# Substitutions in a minibinder against UbiX

The target was the bacterial flavin prenyltransferase UbiX.

Target sequence: MNDNRHVRLLIGITGASGSIYAKKLLERIANMPDKPEQTAVIFSEAGEKVWQYELGDTSFGTLPFTVYRNDDLFAPPASGSAGFTAMVICPCSVGTLGRIAAGTAESLITRAADVMLKERRKLILVIREAPLNVIHIRNMETVTLAGGIIFPASPGFYYPEKDLDSIINHFVERVLETAGIKIHGRYSWGSSR

Starting binder sequence: SREEAIKRYEKIVEQYPEEENAEDFLQFLIDNSTSEEEEEYVKELYKVFKKKFPDIKEPKKSN

The predicted pose of the binder on its target:
Amino acid sequence: MNDNRHVRLLIGITGASGSIYAKKLLERIANMPDKPEQTAVIFSEAGEKVWQYELGDTSFGTLPFTVYRNDDLFAPPASGSAGFTAMVICPCSVGTLGRIAAGTAESLITRAADVMLKERRKLILVIREAPLNVIHIRNMETVTLAGGIIFPASPGFYYPEKDLDSIINHFVERVLETAGIKIHGRYSWGSSR
Amino acid sequence: SREEAIKRYEKIVEQYPEEENAEDFLQFLIDNSTSEEEEEYVKELYKVFKKKFPDIKEPKKSN
């Protein structure tokens, strides 16, 4: 039985460091048995560039998901009627955080985030930035008060687990669970190649 | 005022129904704070989180 068939998930990828988290998040969704009813992806231009720089590939061009252009303000994510139930921005740059906190929806990612907040749907910002300044902290407070969730990537630095891949997979599973996705899967991952 | 700040913190706490995510958020804030004002903000926010999660780990800068 697919416990996630009512989840319509939107993933935003921006130009902050941490493209491996985005790649592993997308891979986890693509390979899970109980997939969301819909998964769609939006890359900012900076997000594509940082991905190519950090990961050394252009695999973002061959994703098994619907991909919308960040400059297409007529795409379905710009409207609450499209019915996305959760949005994850991973990684979320502090610039994107600031635009969301200010309500300046000039791109599809920021427009979709504004829609999620307006509709009281789940908005999760995966932030990997250090150090922070007081403006960043105030912007995080603003987004949280509006109903968003700040989800830091930093705890993955120090997990005393087996390896880096395992640490990242645990992190992305926590992100997906926060987005309302039920993760059943340790049995299916531990038994095979 | 202090009363208004506490009400804001209570609203923030509502967005973190899971203790692990709340701990990670507080630890992220304290590790990346650069001033006494920012550290005091985190300490005050922690006090409100502790009402919801009595066993939540107190955030302290990693050294």
């Amino acid at each position: 039985m697919n416990d996630n068939r009512h989840v319509r998930l939107l993933i935003g990828i921006t130009g902050a460091s941490g493209s491996i988290y985005a790649k592993k998040l997308l891979e986890r969704i693509a390979n899970m048995p109980d997939k969301p009813e819909q998964t769609a992806v939006i890359f900012s231009e900076a997000g594509e560039k940082v991905w190519q720089y950090e990961l050394g590939d252009t695999s973002f061009g061959t994703l098994p998901f619907t991909v919308y252009r960040n400059d297409d303000l007529f795409a379905p994510p710009a409207s609450g009627s499209a019915g996305f139930t959760a949005m994850v921005i991973c990684p979320c740059s502090v610039g994107t955080l600031g635009r969301i906190a200010a309500g300046t929806a000039e791109s599809l990612i920021t427009r979709a985030a504004d829609v999620m907040l307006k509709e009281r749907r789940k908005l999760i910002l995966v932030i990997r930035e250090a150090p922070l300044n007081v403006i960043h902290i105030r912007n995080m407070e603003t987004v949280t008060l509006a109903g968003g969730i700040i989800f830091p990537a930093s705890p993955g630095f120090y997990y005393p687990e087996k390896d880096l891949d395992s640490i990242i997979n645990h992190f992305v599973e926590r992100v997906l669970e926060t987005a309302g996705i039920k993760i059943h899967g340790r049995y299916s991952w531990g038994s095979s190649r | 005022s202090r009363e208004e700040a506490i009400k804001r913190y209570e609203k923030i706490v509502e967005q973190y129904p899971e203790e692990e995510n709340a701990e990670d958020f507080l630890q992220f804030l304290i590790d990346n704070s650069t001033s006494e004002e920012e550290e005091e903000y985190v300490k005050e926010l922690y006090k409100v989180f502790k009402k919801k999660f009595p066993d939540i780990k107190e955030p302290k800068k990693s050294n």

Nothing was measured in the lab: the structures were predicted, and each effect was judged from the model's assessment of the interface.

1. The first mutant combined Q15K in binder helix 1 with L29I in helix 2. Q15 had rested against target T144 and G147, while L29 only grazed target L132 and M140. The binder bearing both was predicted to engage UbiX more tightly than the starting design, and became the reference. K15 lay against target T144 and L145, and I29 against I137 and M140. Binder N21 gained a hydrogen bond to the target I150 backbone as Y16 lost its own, and nearby packing shifted. Better coverage of the target's hydrophobic helix face may have helped, though this mutant could not apportion the credit.

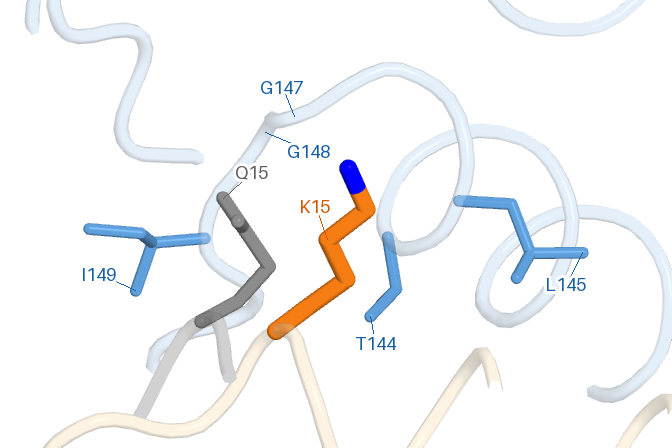
Q15K, with the old side chain in gray, the new one in orange, and target residues including T144, L145 and G147 in blue. These views use one predicted model apiece and draw its polar contacts as dashes; the discussion ignores those that don't recur across predictions.

2. Next came K11V with Y41K. Binder K11 had brushed target L145, and Y41, in helix 3, had leaned on target I137 and E141, hydrogen bonding to the latter. The pair rendered the binder far less potent in the prediction, and the model could no longer place it reliably. I suspected the loss of the tyrosine's ring and hydroxyl, but valine could also have contributed.

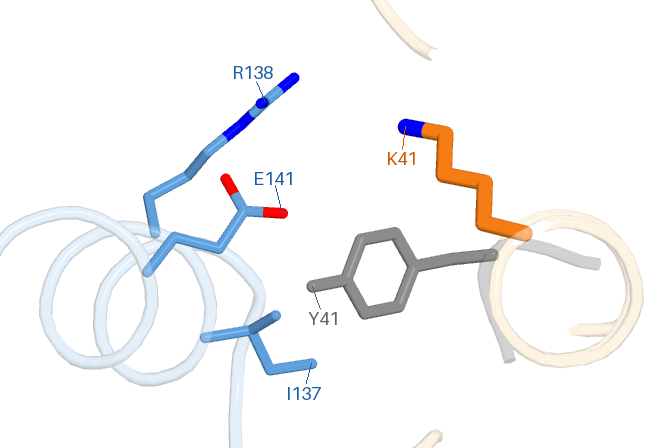
Y41K, overlaid on the reference pose, with target I137, R138 and E141.

3. R8H replaced a helix 1 arginine that formed a salt bridge with target E141. Predicted affinity went up, and this mutant became the reference. H8 hydrogen bonded to E141 and also nestled against it. The compact ring probably fitted this spot better than the long, flexible arginine while preserving a polar interaction.

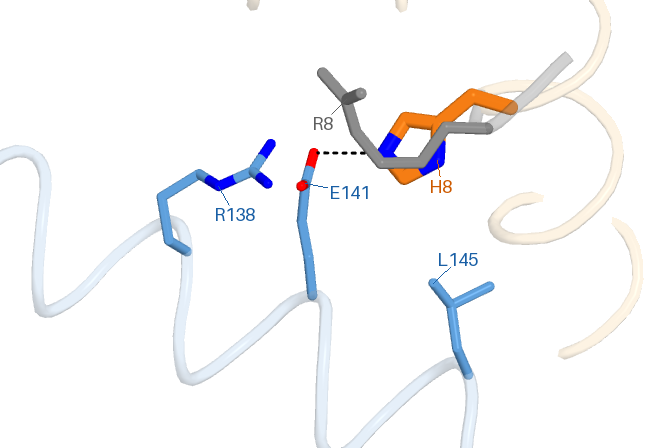
R8H beside target R138, E141 and L145.

4. N21W changed the helix 2 asparagine that hydrogen bonded to the backbone of target I150. The binder bearing it was predicted to engage the target far less tightly than the reference, and no dependable binding mode emerged. A small amide suits the exposed backbone of a strand, and the bulky indole probably could not reproduce that bond in the space available.

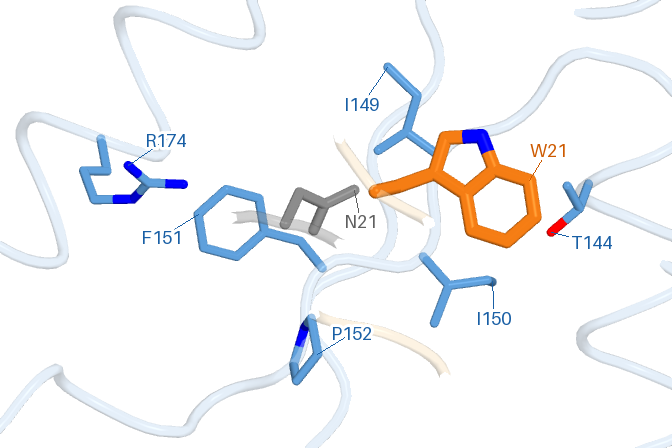
N21W near target I149, I150, F151 and R174.

5. N32V altered a helix 2 residue that sat against target A130 and L132 and shared a backbone-to-backbone hydrogen bond with L132. It rendered the modelled binder much less potent, with its position on UbiX uncertain. Valine has the same backbone groups, but its branching may have disfavored the local conformation needed to pair with this target loop.

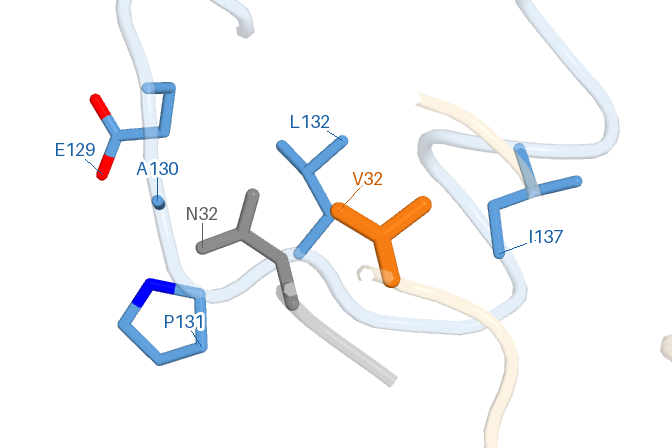
N32V beside target A130, P131 and L132.

6. E18I fell in the binder loop between helices 1 and 2, where the glutamate had no persistent target contact. Predicted affinity fell sharply, and the model found no convincing arrangement of the complex. The contacts did not explain this, although an exposed turn may prefer a polar residue to a branched hydrophobic one.

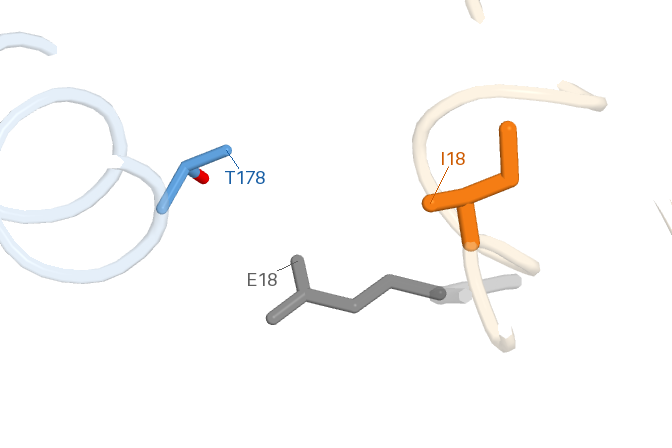
E18I, overlaid on the reference pose, with target T178.

7. K15L was paired with E38D. Binder K15 had lain along target T144 and L145, and E38, in helix 3, against target I137. The double mutant was expected to engage UbiX far less tightly than the reference and could not be docked with confidence. Leucine removed a charge and aspartate shortened a side chain's reach, so either or both could have been responsible.

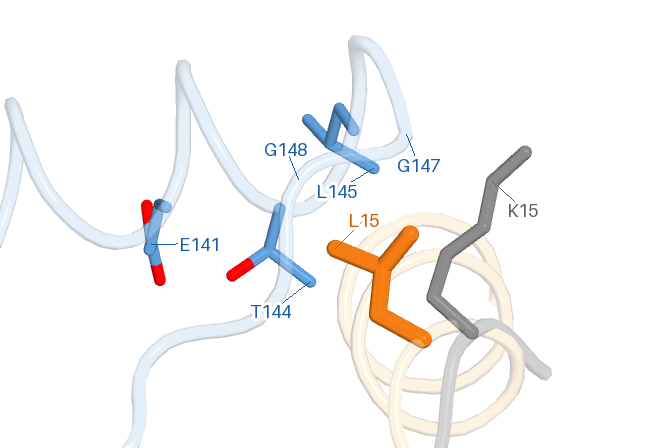
K15L, overlaid on the reference pose, near target T144, L145 and G147.

8. F25K put lysine in the middle of helix 2, where the phenylalanine had contacted target M140 and I150. It rendered the binder far less potent by prediction, leaving no trustworthy pose. The likely cost was placing a charge against a hydrophobic patch between a target helix and strand.

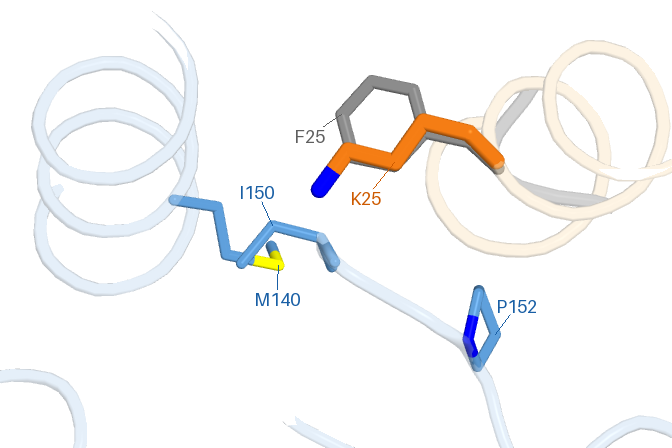
F25K, overlaid on the reference pose, with target M140, I150 and P152.

9. F25Q replaced the same ring, over target M140 and I150, with a neutral amide. Predicted affinity dropped steeply, and the binder's placement was again unresolved. Charge alone therefore seemed an insufficient explanation for the lysine result, as the patch apparently needed a nonpolar partner.

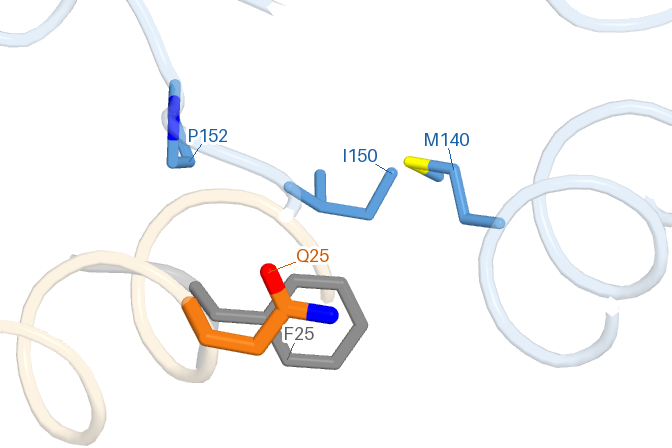
F25Q, overlaid on the reference pose, with target M140, I150 and P152.

10. E18D shortened the binder's loop glutamate, which had no lasting contact with UbiX. The binder bearing it was predicted to engage the target more tightly, and became the reference. D18 made no steady contact either, so the interface offered no explanation. Aspartate often suits turns, and an effect on loop shape would fit both this result and that of isoleucine.

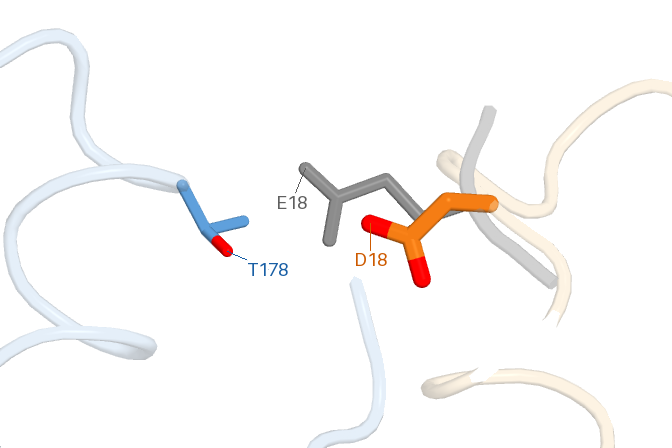
E18D with target T178.

11. F28V trimmed a helix 2 ring that lay among target I127, L132, M140 and P152. It rendered the binder far less potent in the calculation, with no well-defined complex. Valine was probably too short to span this broad hydrophobic surface, and it is also less comfortable in a helix.

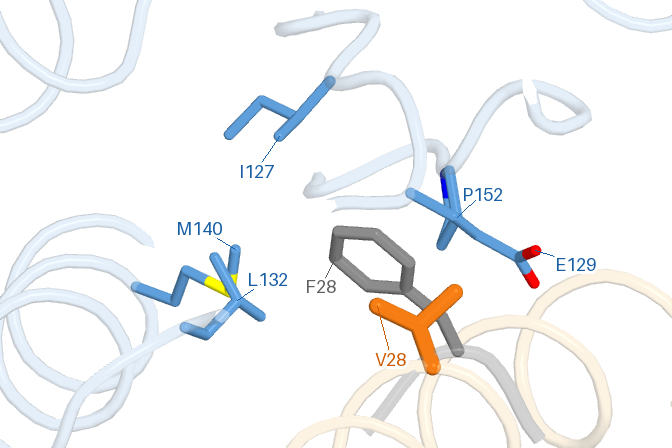
F28V among target I127, L132, M140 and P152.

12. E20Y replaced a glutamate early in helix 2 that lay against target R174 and formed a salt bridge with it. Predicted affinity went down a long way. Y20 made only glancing contact with R174, suggesting that an aromatic ring could not stand in for the complementary charge.

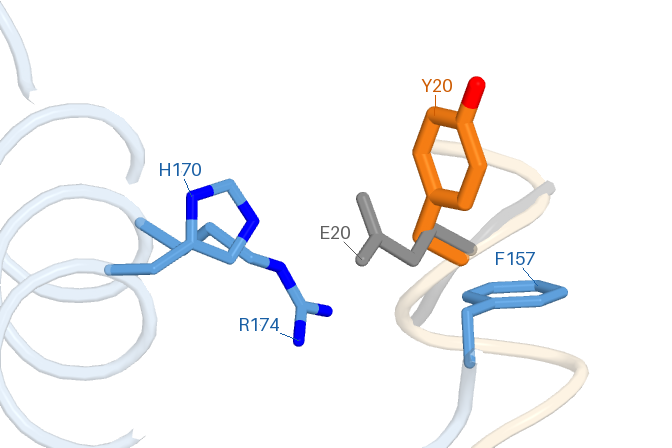
E20Y near target F157, H170 and R174.

13. K11L and F25L came together. Binder K11 had skimmed target L145, while F25 had covered target M140 and I150. The binder bearing both was predicted to engage UbiX less tightly than the reference. L11 still only skimmed L145, and L25 kept I150 but lost M140, although binder N32 gained contact with target P131. Leucine plausibly replaced the ring only in part, but its effect was not separated from that of K11L.

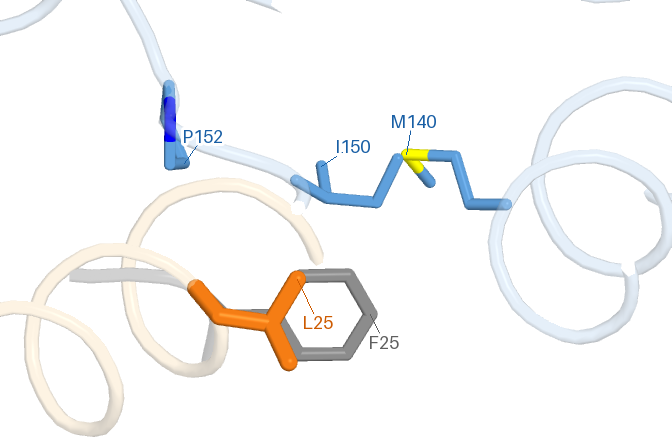
F25L beside target M140, I150 and P152.

14. K15Q restored the original glutamine where lysine had contacted target T144 and L145. It rendered the binder less potent in the prediction. Q15 kept T144 but lost L145, and binder F25 lost its contact with target M140. This supported a contribution from K15 itself, perhaps through its long aliphatic stem reaching L145.

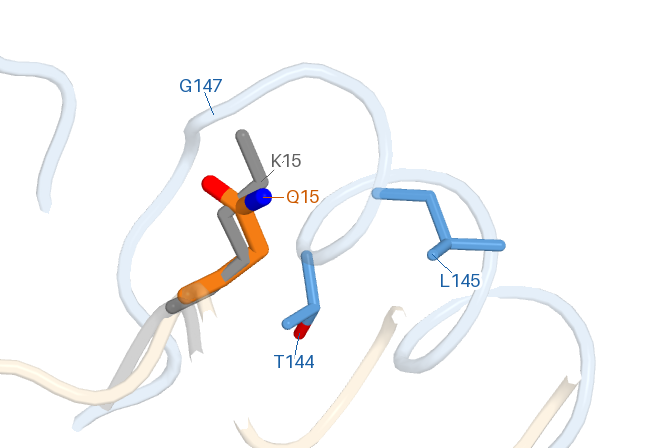
K15Q beside target T144, L145 and G147.

15. K11Q changed the helix 1 lysine that lightly touched target L145. Predicted affinity stayed about the same, and the reference was retained. Q11 touched L145 just as lightly, consistent with a peripheral position where the positive charge mattered little.

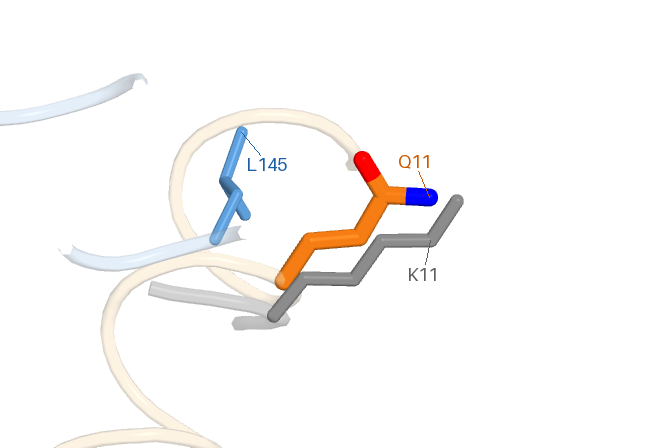
K11Q beside target L145.

The best design was mutant 10, carrying R8H, Q15K, E18D and L29I. It was predicted to bind far better than the starting design, with a confidently modelled interface.

Final binder sequence: SREEAIKHYEKIVEKYPDEENAEDFLQFIIDNSTSEEEEEYVKELYKVFKKKFPDIKEPKKSN

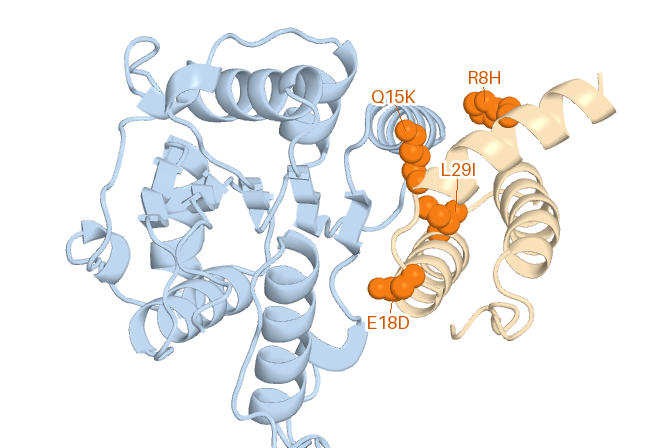
The final complex, with UbiX in pale blue, the binder in pale orange and the side chains that differ from the start as orange spheres.

The predictions favored a binder whose helix 2 laid large hydrophobic side chains on UbiX: F25 over target M140 and I150, and F28 among target I127, L132, M140 and P152. Binder I29 and Y41 covered target I137, although neither was tested alone. Around this center, the preferred design had acidic E20 and D24 facing target R174, a small amide at N21 for the target I150 backbone, and N32 pairing its backbone with target L132. On helix 1, the predictions favored histidine at position 8 against target E141 and lysine at 15 along target T144 and L145, with aspartate at 18 in the following loop. They argued against polar residues at binder position 25, a small side chain at 28, bulk at 21, loss of the acid at 20, and branched hydrophobic residues at 18 or 32.